The target is a ribbon-helix-helix domain protein from Lachnospiraceae, the antitoxin component of a toxin-antitoxin system: MERIQLYPPENLKNVIQKDAEVKGLSISQLTVDILMQHYGLAVPTENKKALPEIIDEVIEEVKVFIKENPAGTTFDLLTASETFKNIHMVSDGKPSTNRATVGKVFVSKLGKNEFKNVAIVRTQSGAAKKSVNRATLYEIL

The starting design is a 70-residue minibinder: QSLREMIYNVLFDIMGGLAKNAKEELEDLEELRKLIEEYEKETDDKELVKKFYSWYKEEVEKFKEKLANQ

Predicted complex (target, then binder):
């Protein structure tokens, strides 16, 4: 995926920001969706995945991330999984339970099987450390 | 990373029960409140701020109920 930098005027920024909030999307996600629609590249909105399918995809993407990175690497799920990053933040006017549930399922797998060598990063006091995104931070041991 | 997105990320961790113990959950709830207060200073979207505080209060009530049931 290529990065495109934009310098929108303030009125456009404000509209996009508000629209992203209503839809539970990041500004980047919304911008890409709008551009895809404009150029006739949009996928129909009915390409939605069930939660078990989302979980399976996130887990597989994190497995790939762990294989591609050395021990000592720290990460959050937003960094390790594009599928996780694209889960909507709001559903039916409430925080989406999908992101919370995927996070819970991933944590339940730590220290087992393919995630035997993955753990939550903790401070000296034992508190969970947060990434720069304010998400739970994990380490490949 | 916007404050709005950071608020959602902390909220999802709380909702997912990722905290190891009550102390960690309290720390996450305090961070959530601090981020909402910071966002309130920077945004003109008063309705979203009200929603963030409402969701924060819901998670605080869930936390209190968990402690009462120990």
């Amino acid at each position: 995926m290529e990065r495109i930098q934009l310098y929108p005027p303030e009125n456009l920024k404000n509209v996009i920001q508000k629209d992203a909030e209503v839809k539970g999307l990041s500004i980047s996600q919304l911008t890409v969706d709008i551009l895809m629609q404009h150029y006739g590249l949009a996928v129909p909105t009915e390409n939605k995945k069930a939660l078990p399918e989302i979980i399976d995809e996130v887990i597989e993407e994190v497995k790939v991330f762990i294989k591609e990175n050395p021990a000592g690497t720290t990460f959050d799920l937003l960094t390790a999984s594009e599928t996780f990053k694209n889960i909507h933040m709001v559903s039916d006017g409430k925080p989406s339970t999908n992101r919370a549930t995927v996070g819970k399922v991933f944590v339940s797998k730590l220290g087992k099987n393919e995630f035997k060598n993955v753990a939550i990063v903790r401070t000296q006091s034992g508190a969970a450390k947060k990434s720069v995104n304010r998400a739970t931070l994990y380490e490949i041991l | 990373q916007s404050l709005r997105e950071m608020i959602y990320n902390v909220l999802f961790d709380i909702m997912g029960g990722l905290a190891k113990n009550a102390k960690e959950e309290l720390e996450d709830l305090e961070e959530l409140r601090k981020l909402i207060e910071e966002y309130e200073k920077e945004t003109d979207d008063k309705e979203l701020v009200k929603k963030f505080y409402s969701w924060y209060k819901e998670e605080v009530e869930k936390f209190k109920e968990k402690l009462a049931n120990q």

The site consists largely of two target loop regions, M89 to S96 and R122 to T136, together with a helix bearing T97, R99, A100 and V107. The binder's helix 1 reaches all three. Its helix 2 offers acidic side chains to target R122, K130 and R134, while helix 3 meets target K94 and P95.

All structures and binding effects here are computed, and would need testing by experiment. Each variant is compared with its parent, the best design up to that point.

## Variant 1: F12→I

The predicted change in binding for F12→I is negligible, and the parent stays. In helix 1, F12 lies against target M89, P95, S96 and R99, whereas isoleucine reaches only M89 and S96. New hydrogen bonds from the binder to target R99 and K104 may compensate, although those to T136 are lost.

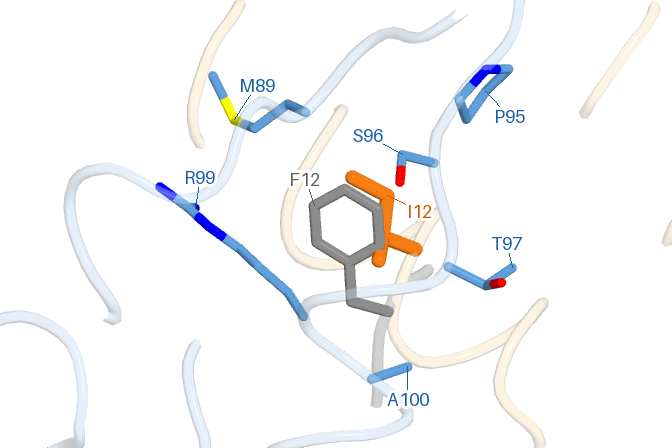
F12→I, with the old side chain in gray, the new one in orange, and target residues including M89, P95, S96 and R99 in blue. Each close-up shows one of several predicted models, with close polar atoms joined by dashes; only those that persist from model to model count as bonds in the text.

## Variant 2: M15→T

Once M15→T is introduced, the predicted interaction weakens sharply. M15 extends from helix 1 to target P95, T97 and A100, but the variant cannot be placed reliably on the target. Threonine is probably too short and polar to fill this space, and it also favors helices less.

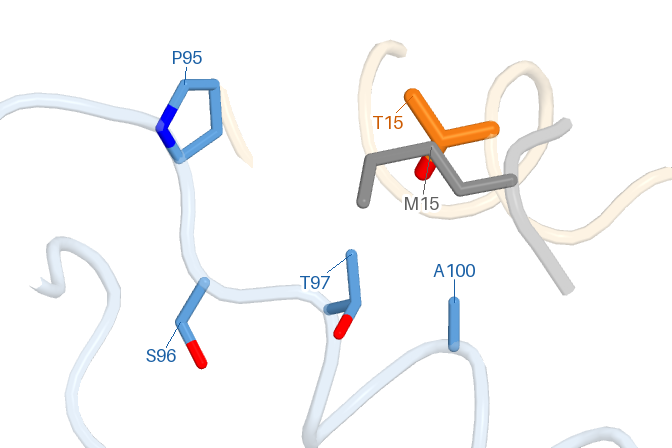
M15→T beside target P95, T97 and A100.

## Variant 3: E31→W and W55→M

For E31→W with W55→M, the prediction is severely impaired binding. In the parent, E31 in helix 2 forms a salt bridge with target R134, and W55 in helix 3 rests on target K94 and P95. No dependable complex emerges, and the lost charge and lost ring cannot be weighed separately.

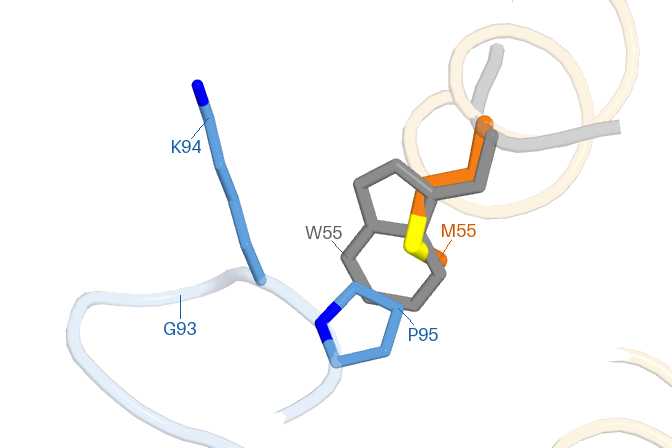
W55→M beside target G93, K94 and P95.

## Variant 4: L18→T

Following L18→T, the binder is expected to bind far less tightly. L18, in the loop after helix 1, makes a nonpolar contact with target V107. The variant's placement is uncertain, plausibly because a smaller side chain bearing a hydroxyl covers that valine poorly.

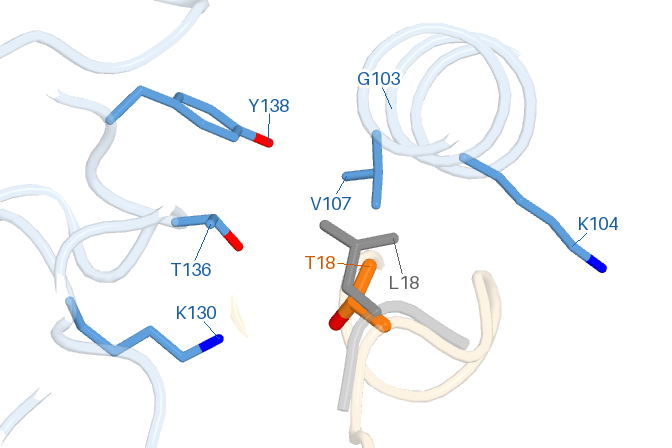
L18→T near target K104, V107 and Y138.

## Variant 5: F12→E and E24→L

The computed effect of F12→E with E24→L is a large decrease in binding. The first puts a charge where a ring lay against target M89 and P95. The second removes helix 2's salt bridge to target R122 and hydrogen bond to the A128 backbone. Either could explain why no reliable arrangement is found.

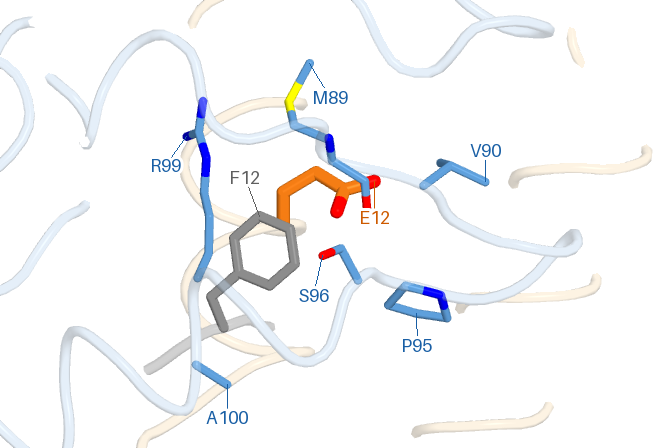
F12→E, overlaid on the parent's pose, near target M89, P95 and R99.

## Variant 6: Y53→F

With Y53→F in place, the modelled interaction persists essentially unaltered, and the mutation is not kept. Neither ring at this helix 3 position touches the target consistently, so the hydroxyl appears dispensable.

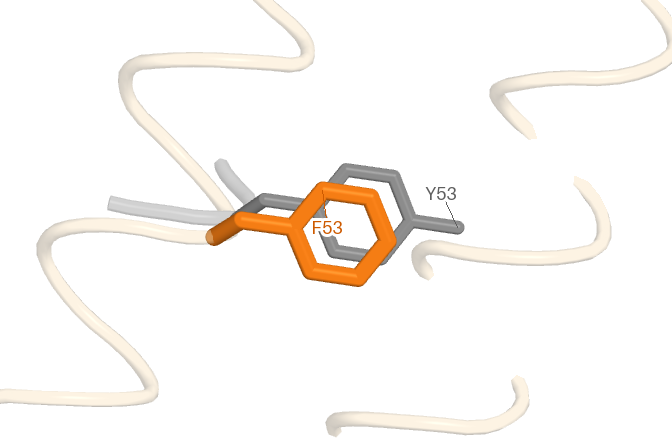
Y53→F, with no target residue near enough to draw.

## Variant 7: D13→N and W55→D

For D13→N with W55→D, modelling gives greatly impaired binding. D13 in helix 1 pairs with target K130 and hydrogen-bonds to T136. Asparagine gives up that charge, while aspartate at 55 gives up the broad surface facing target K94 and P95. The complex is poorly defined, and neither mutation can be singled out.

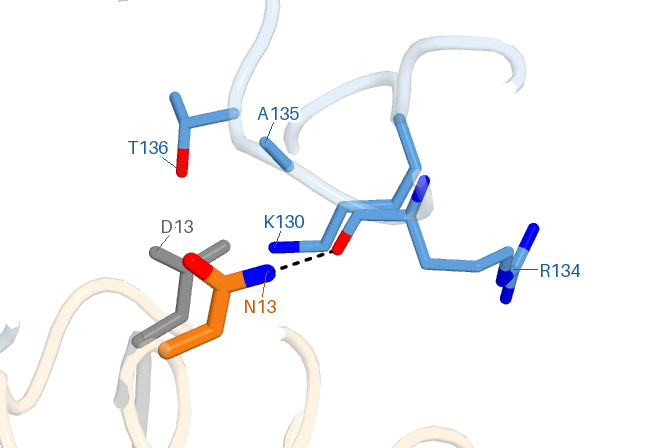
D13→N beside target K130, R134 and T136.

## Variant 8: L18→I and L48→E

Following L18→I and L48→E, the binder is predicted to bind more tightly, and both pass into the new parent. Isoleucine preserves the loop's nonpolar contact with target V107, while position 48 in helix 3 has no lasting target contact before or after. The contacts do not explain the gain or show which mutation supplies it.

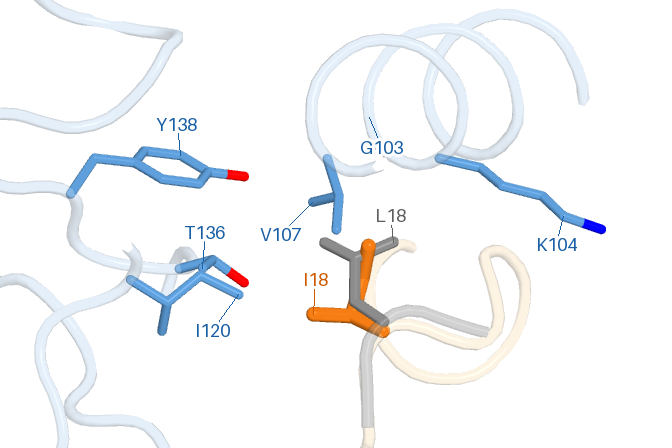
L18→I near target V107, I120 and Y138.

## Variant 9: F12→Y

The predicted change for F12→Y is an increase in binding, and tyrosine is carried forward. The ring retains its contacts with target M89, P95, S96 and R99, now reaches A100, and hydrogen-bonds to the M89 backbone. The likely advantage is a polar anchor added while the aromatic packing is preserved.

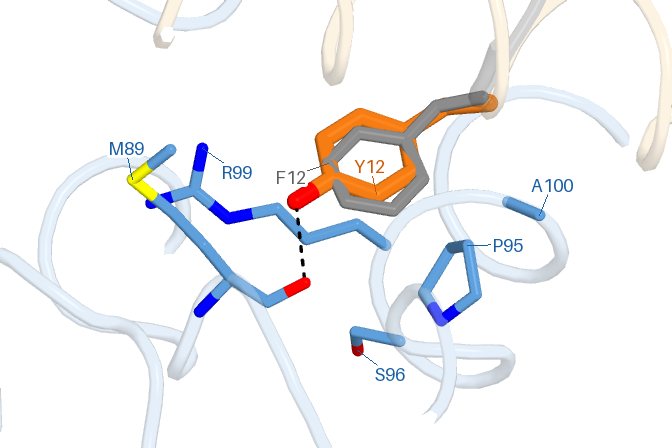
F12→Y among target M89, P95, S96, R99 and A100.

## Variant 10: D13→H

Once D13→H is introduced, the computed interaction strengthens, making this variant the parent. Histidine still hydrogen-bonds to target T136, and lies against both T136 and K130 in place of the salt bridge to K130. Binder V10 also meets that lysine, and E24 exchanges its bridge to target R122 for a hydrogen bond to the A128 backbone. Closer packing seems to outweigh the lost charge pairs.

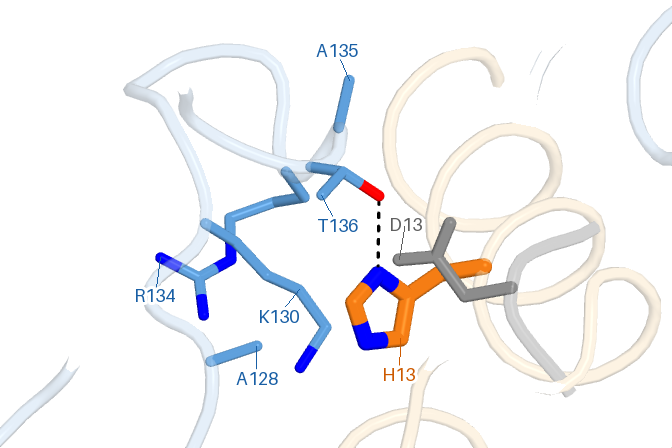
D13→H beside target A128, K130 and T136.

## Variant 11: N9→Q

For N9→Q, the prediction is much poorer binding. N9 in helix 1 hydrogen-bonds to the backbone of target N133 and touches A135. Glutamine spreads over target L78, N133, R134 and A135 but loses the bond. Its extra methylene probably carries the amide out of position, a cost that wider contact does not repay.

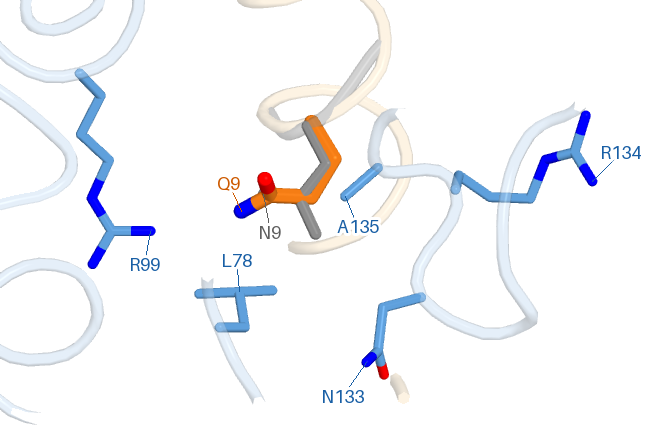
N9→Q among target L78, N133, R134 and A135.

## Variant 12: G16→A

After G16→A, the binder is expected to bind about as tightly as the parent, so glycine stays. G16 in helix 1 only grazes target A100 and K104. Alanine settles against K104, but binder Y12 loses touch with target A100, and the two effects may cancel.

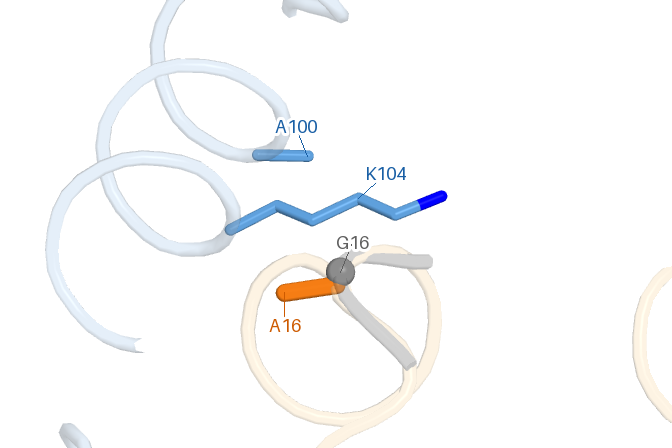
G16→A beside target A100 and K104.

## Variant 13: Y12→F and L29→F

The computed effect of Y12→F with L29→F is a decrease in binding. Without its hydroxyl, residue 12 loses the hydrogen bond to target M89 and the contact with A100. Position 29 in helix 2 makes no regular target contact in either form. Variant 9 points to the hydroxyl as the cause, although L29→F may contribute.

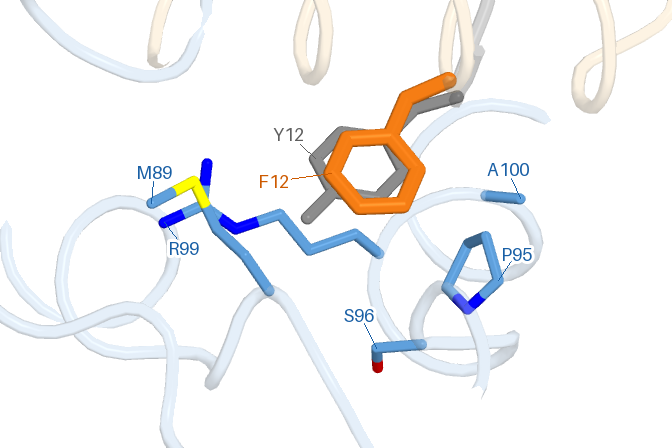
Y12→F near target M89, P95 and A100.

## Variant 14: E24→Y

Once E24→Y is introduced, the predicted interaction weakens greatly. E24 touches target A127 and hydrogen-bonds to the A128 backbone. Tyrosine instead bonds to the backbone of target S125 and lies on G126 and A127. The binder shifts and its Y12 leaves target A100, suggesting that the bulky ring fits only at the expense of the wider interface.

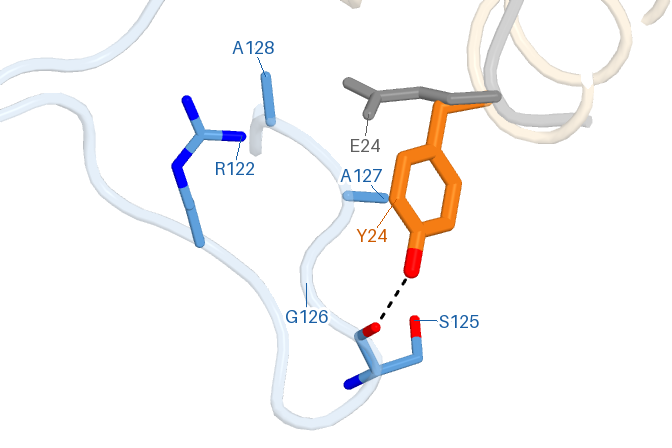
E24→Y along target S125, G126, A127 and A128.

## Variant 15: Q1→G and E31→R

For Q1→G with E31→R, modelling gives severely impaired binding. In the parent, the terminal Q1 touches target N133, and E31 forms salt bridges with target K130 and R134. The variant has no trustworthy placement. Repulsion between arginine and those basic residues is a plausible cause, though the two mutations are not separated.

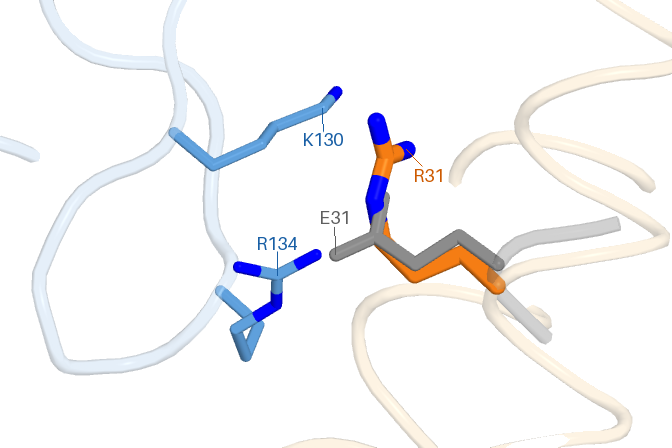
E31→R facing target K130 and R134.

## Variant 16: R4→N

Following R4→N, the binder is predicted to hold the target about as tightly as before, and the parent is retained. R4 in helix 1 merely brushes target M89, and asparagine makes no stable contact, so little seems to be at stake.

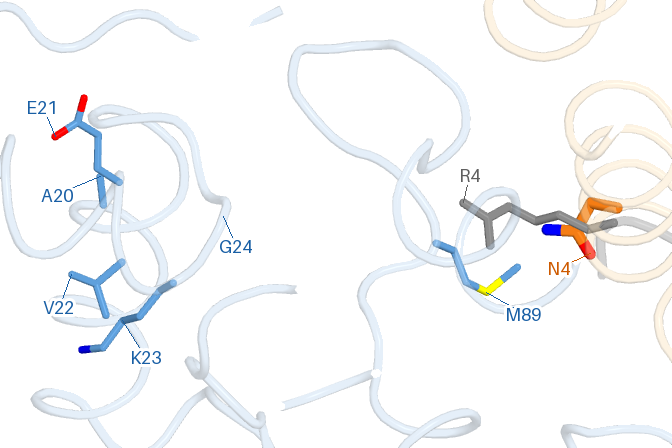
R4→N near target E21 and M89.

## Variant 17: R4→N and E31→W

The predicted change for R4→N with E31→W is a large drop in binding, with no well-defined complex. Since R4→N alone is tolerated, E31→W is the likely cause. A bulky, neutral tryptophan cannot replace the salt bridges to target K130 and R134, a reading that also fits variants 3 and 15.

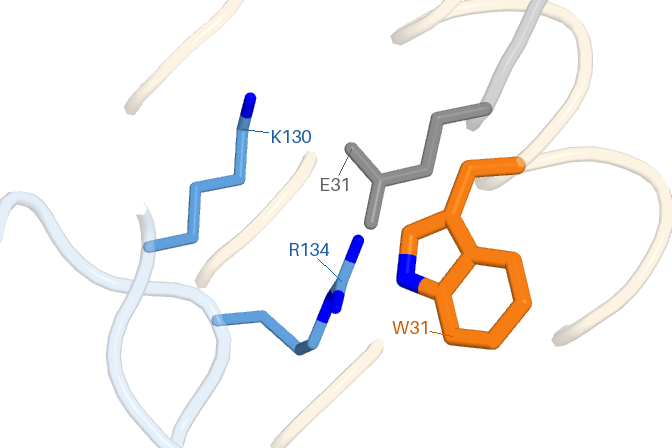
E31→W facing target K130 and R134.

## Variant 18: E58→W

With E58→W in place, the modelled interaction becomes far weaker. E58 in helix 3 only skims target K94, and tryptophan finds no steady partner. Binder Y12 meanwhile loses target S96 and A100, and binder M15 loses target P95. The damage may therefore be indirect, as the local contact hardly explains its size.

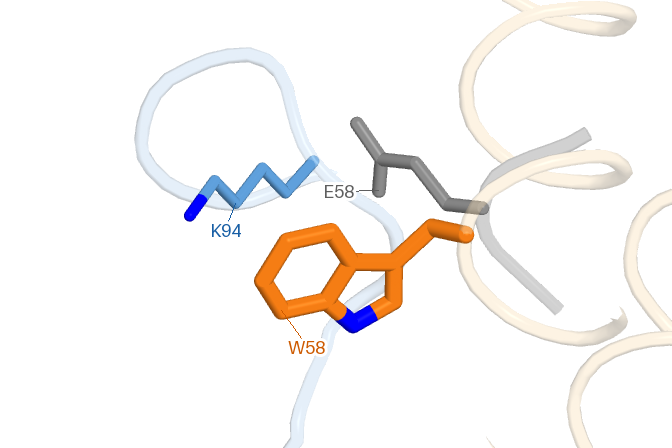
E58→W near target K94.

## Variant 19: L11→T

For L11→T, the prediction is strongly impaired binding. Both side chains touch target P95, but binder Y12 loses target A100 and binder K20 moves from target R122 to G126. A polar, β-branched residue may unsettle helix 1, though the contacts leave the reason open.

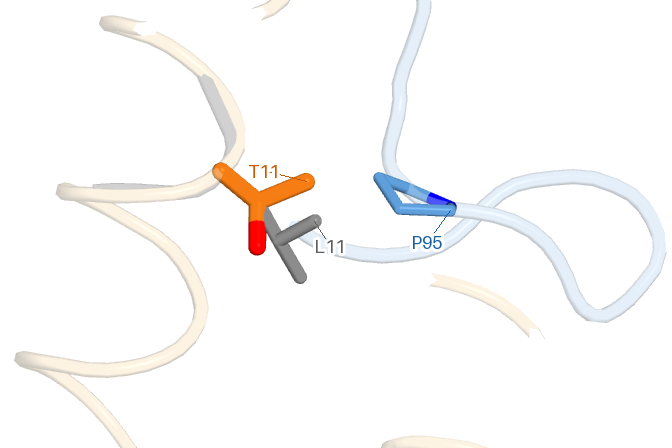
L11→T beside target P95.

## The resulting design

The best design overall is variant 10, which carries F12→Y, D13→H, L18→I and L48→E. Its interface is modelled with confidence, and it is predicted to bind far better than the starting design.

Its sequence is: QSLREMIYNVLYHIMGGIAKNAKEELEDLEELRKLIEEYEKETDDKEEVKKFYSWYKEEVEKFKEKLANQ

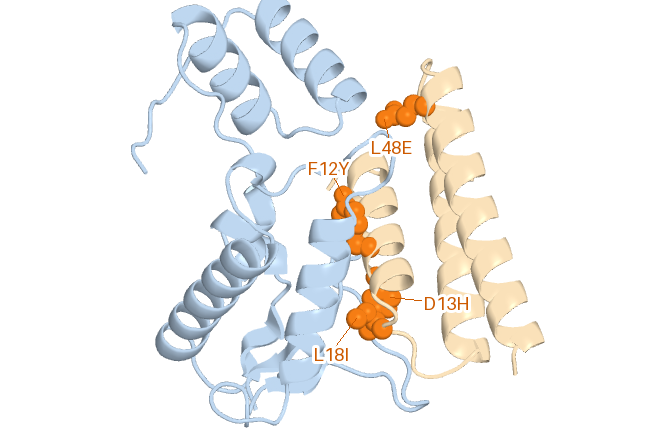
The final complex, with the target in pale blue, the binder in pale orange, and side chains that differ from the start as orange spheres.

## What the target wants

The predictions favor an interface built around the binder's helix 1. Position 12 does best as tyrosine, which covers target M89 and P95 while bonding to the M89 backbone. Position 13 prefers histidine to aspartate against target K130 and T136, and position 9 favors the short amide of asparagine for the backbone of target N133. Nonpolar side chains suit position 11 at target P95, position 15 at target P95, T97 and A100, and loop position 18 at target V107.

On helix 2, the predictions favor glutamate at 31, facing target K130 and R134, and at 24, reaching the backbone of target A128. W55 on helix 3 seems worth keeping, although it is never mutated alone. Positions 4, 16 and 53 tolerate the substitutions tried.

The changes to avoid are threonine at 11, 15 or 18, a longer amide at 9, loss of the negative charge at 31, and large aromatic residues at 24 or 58.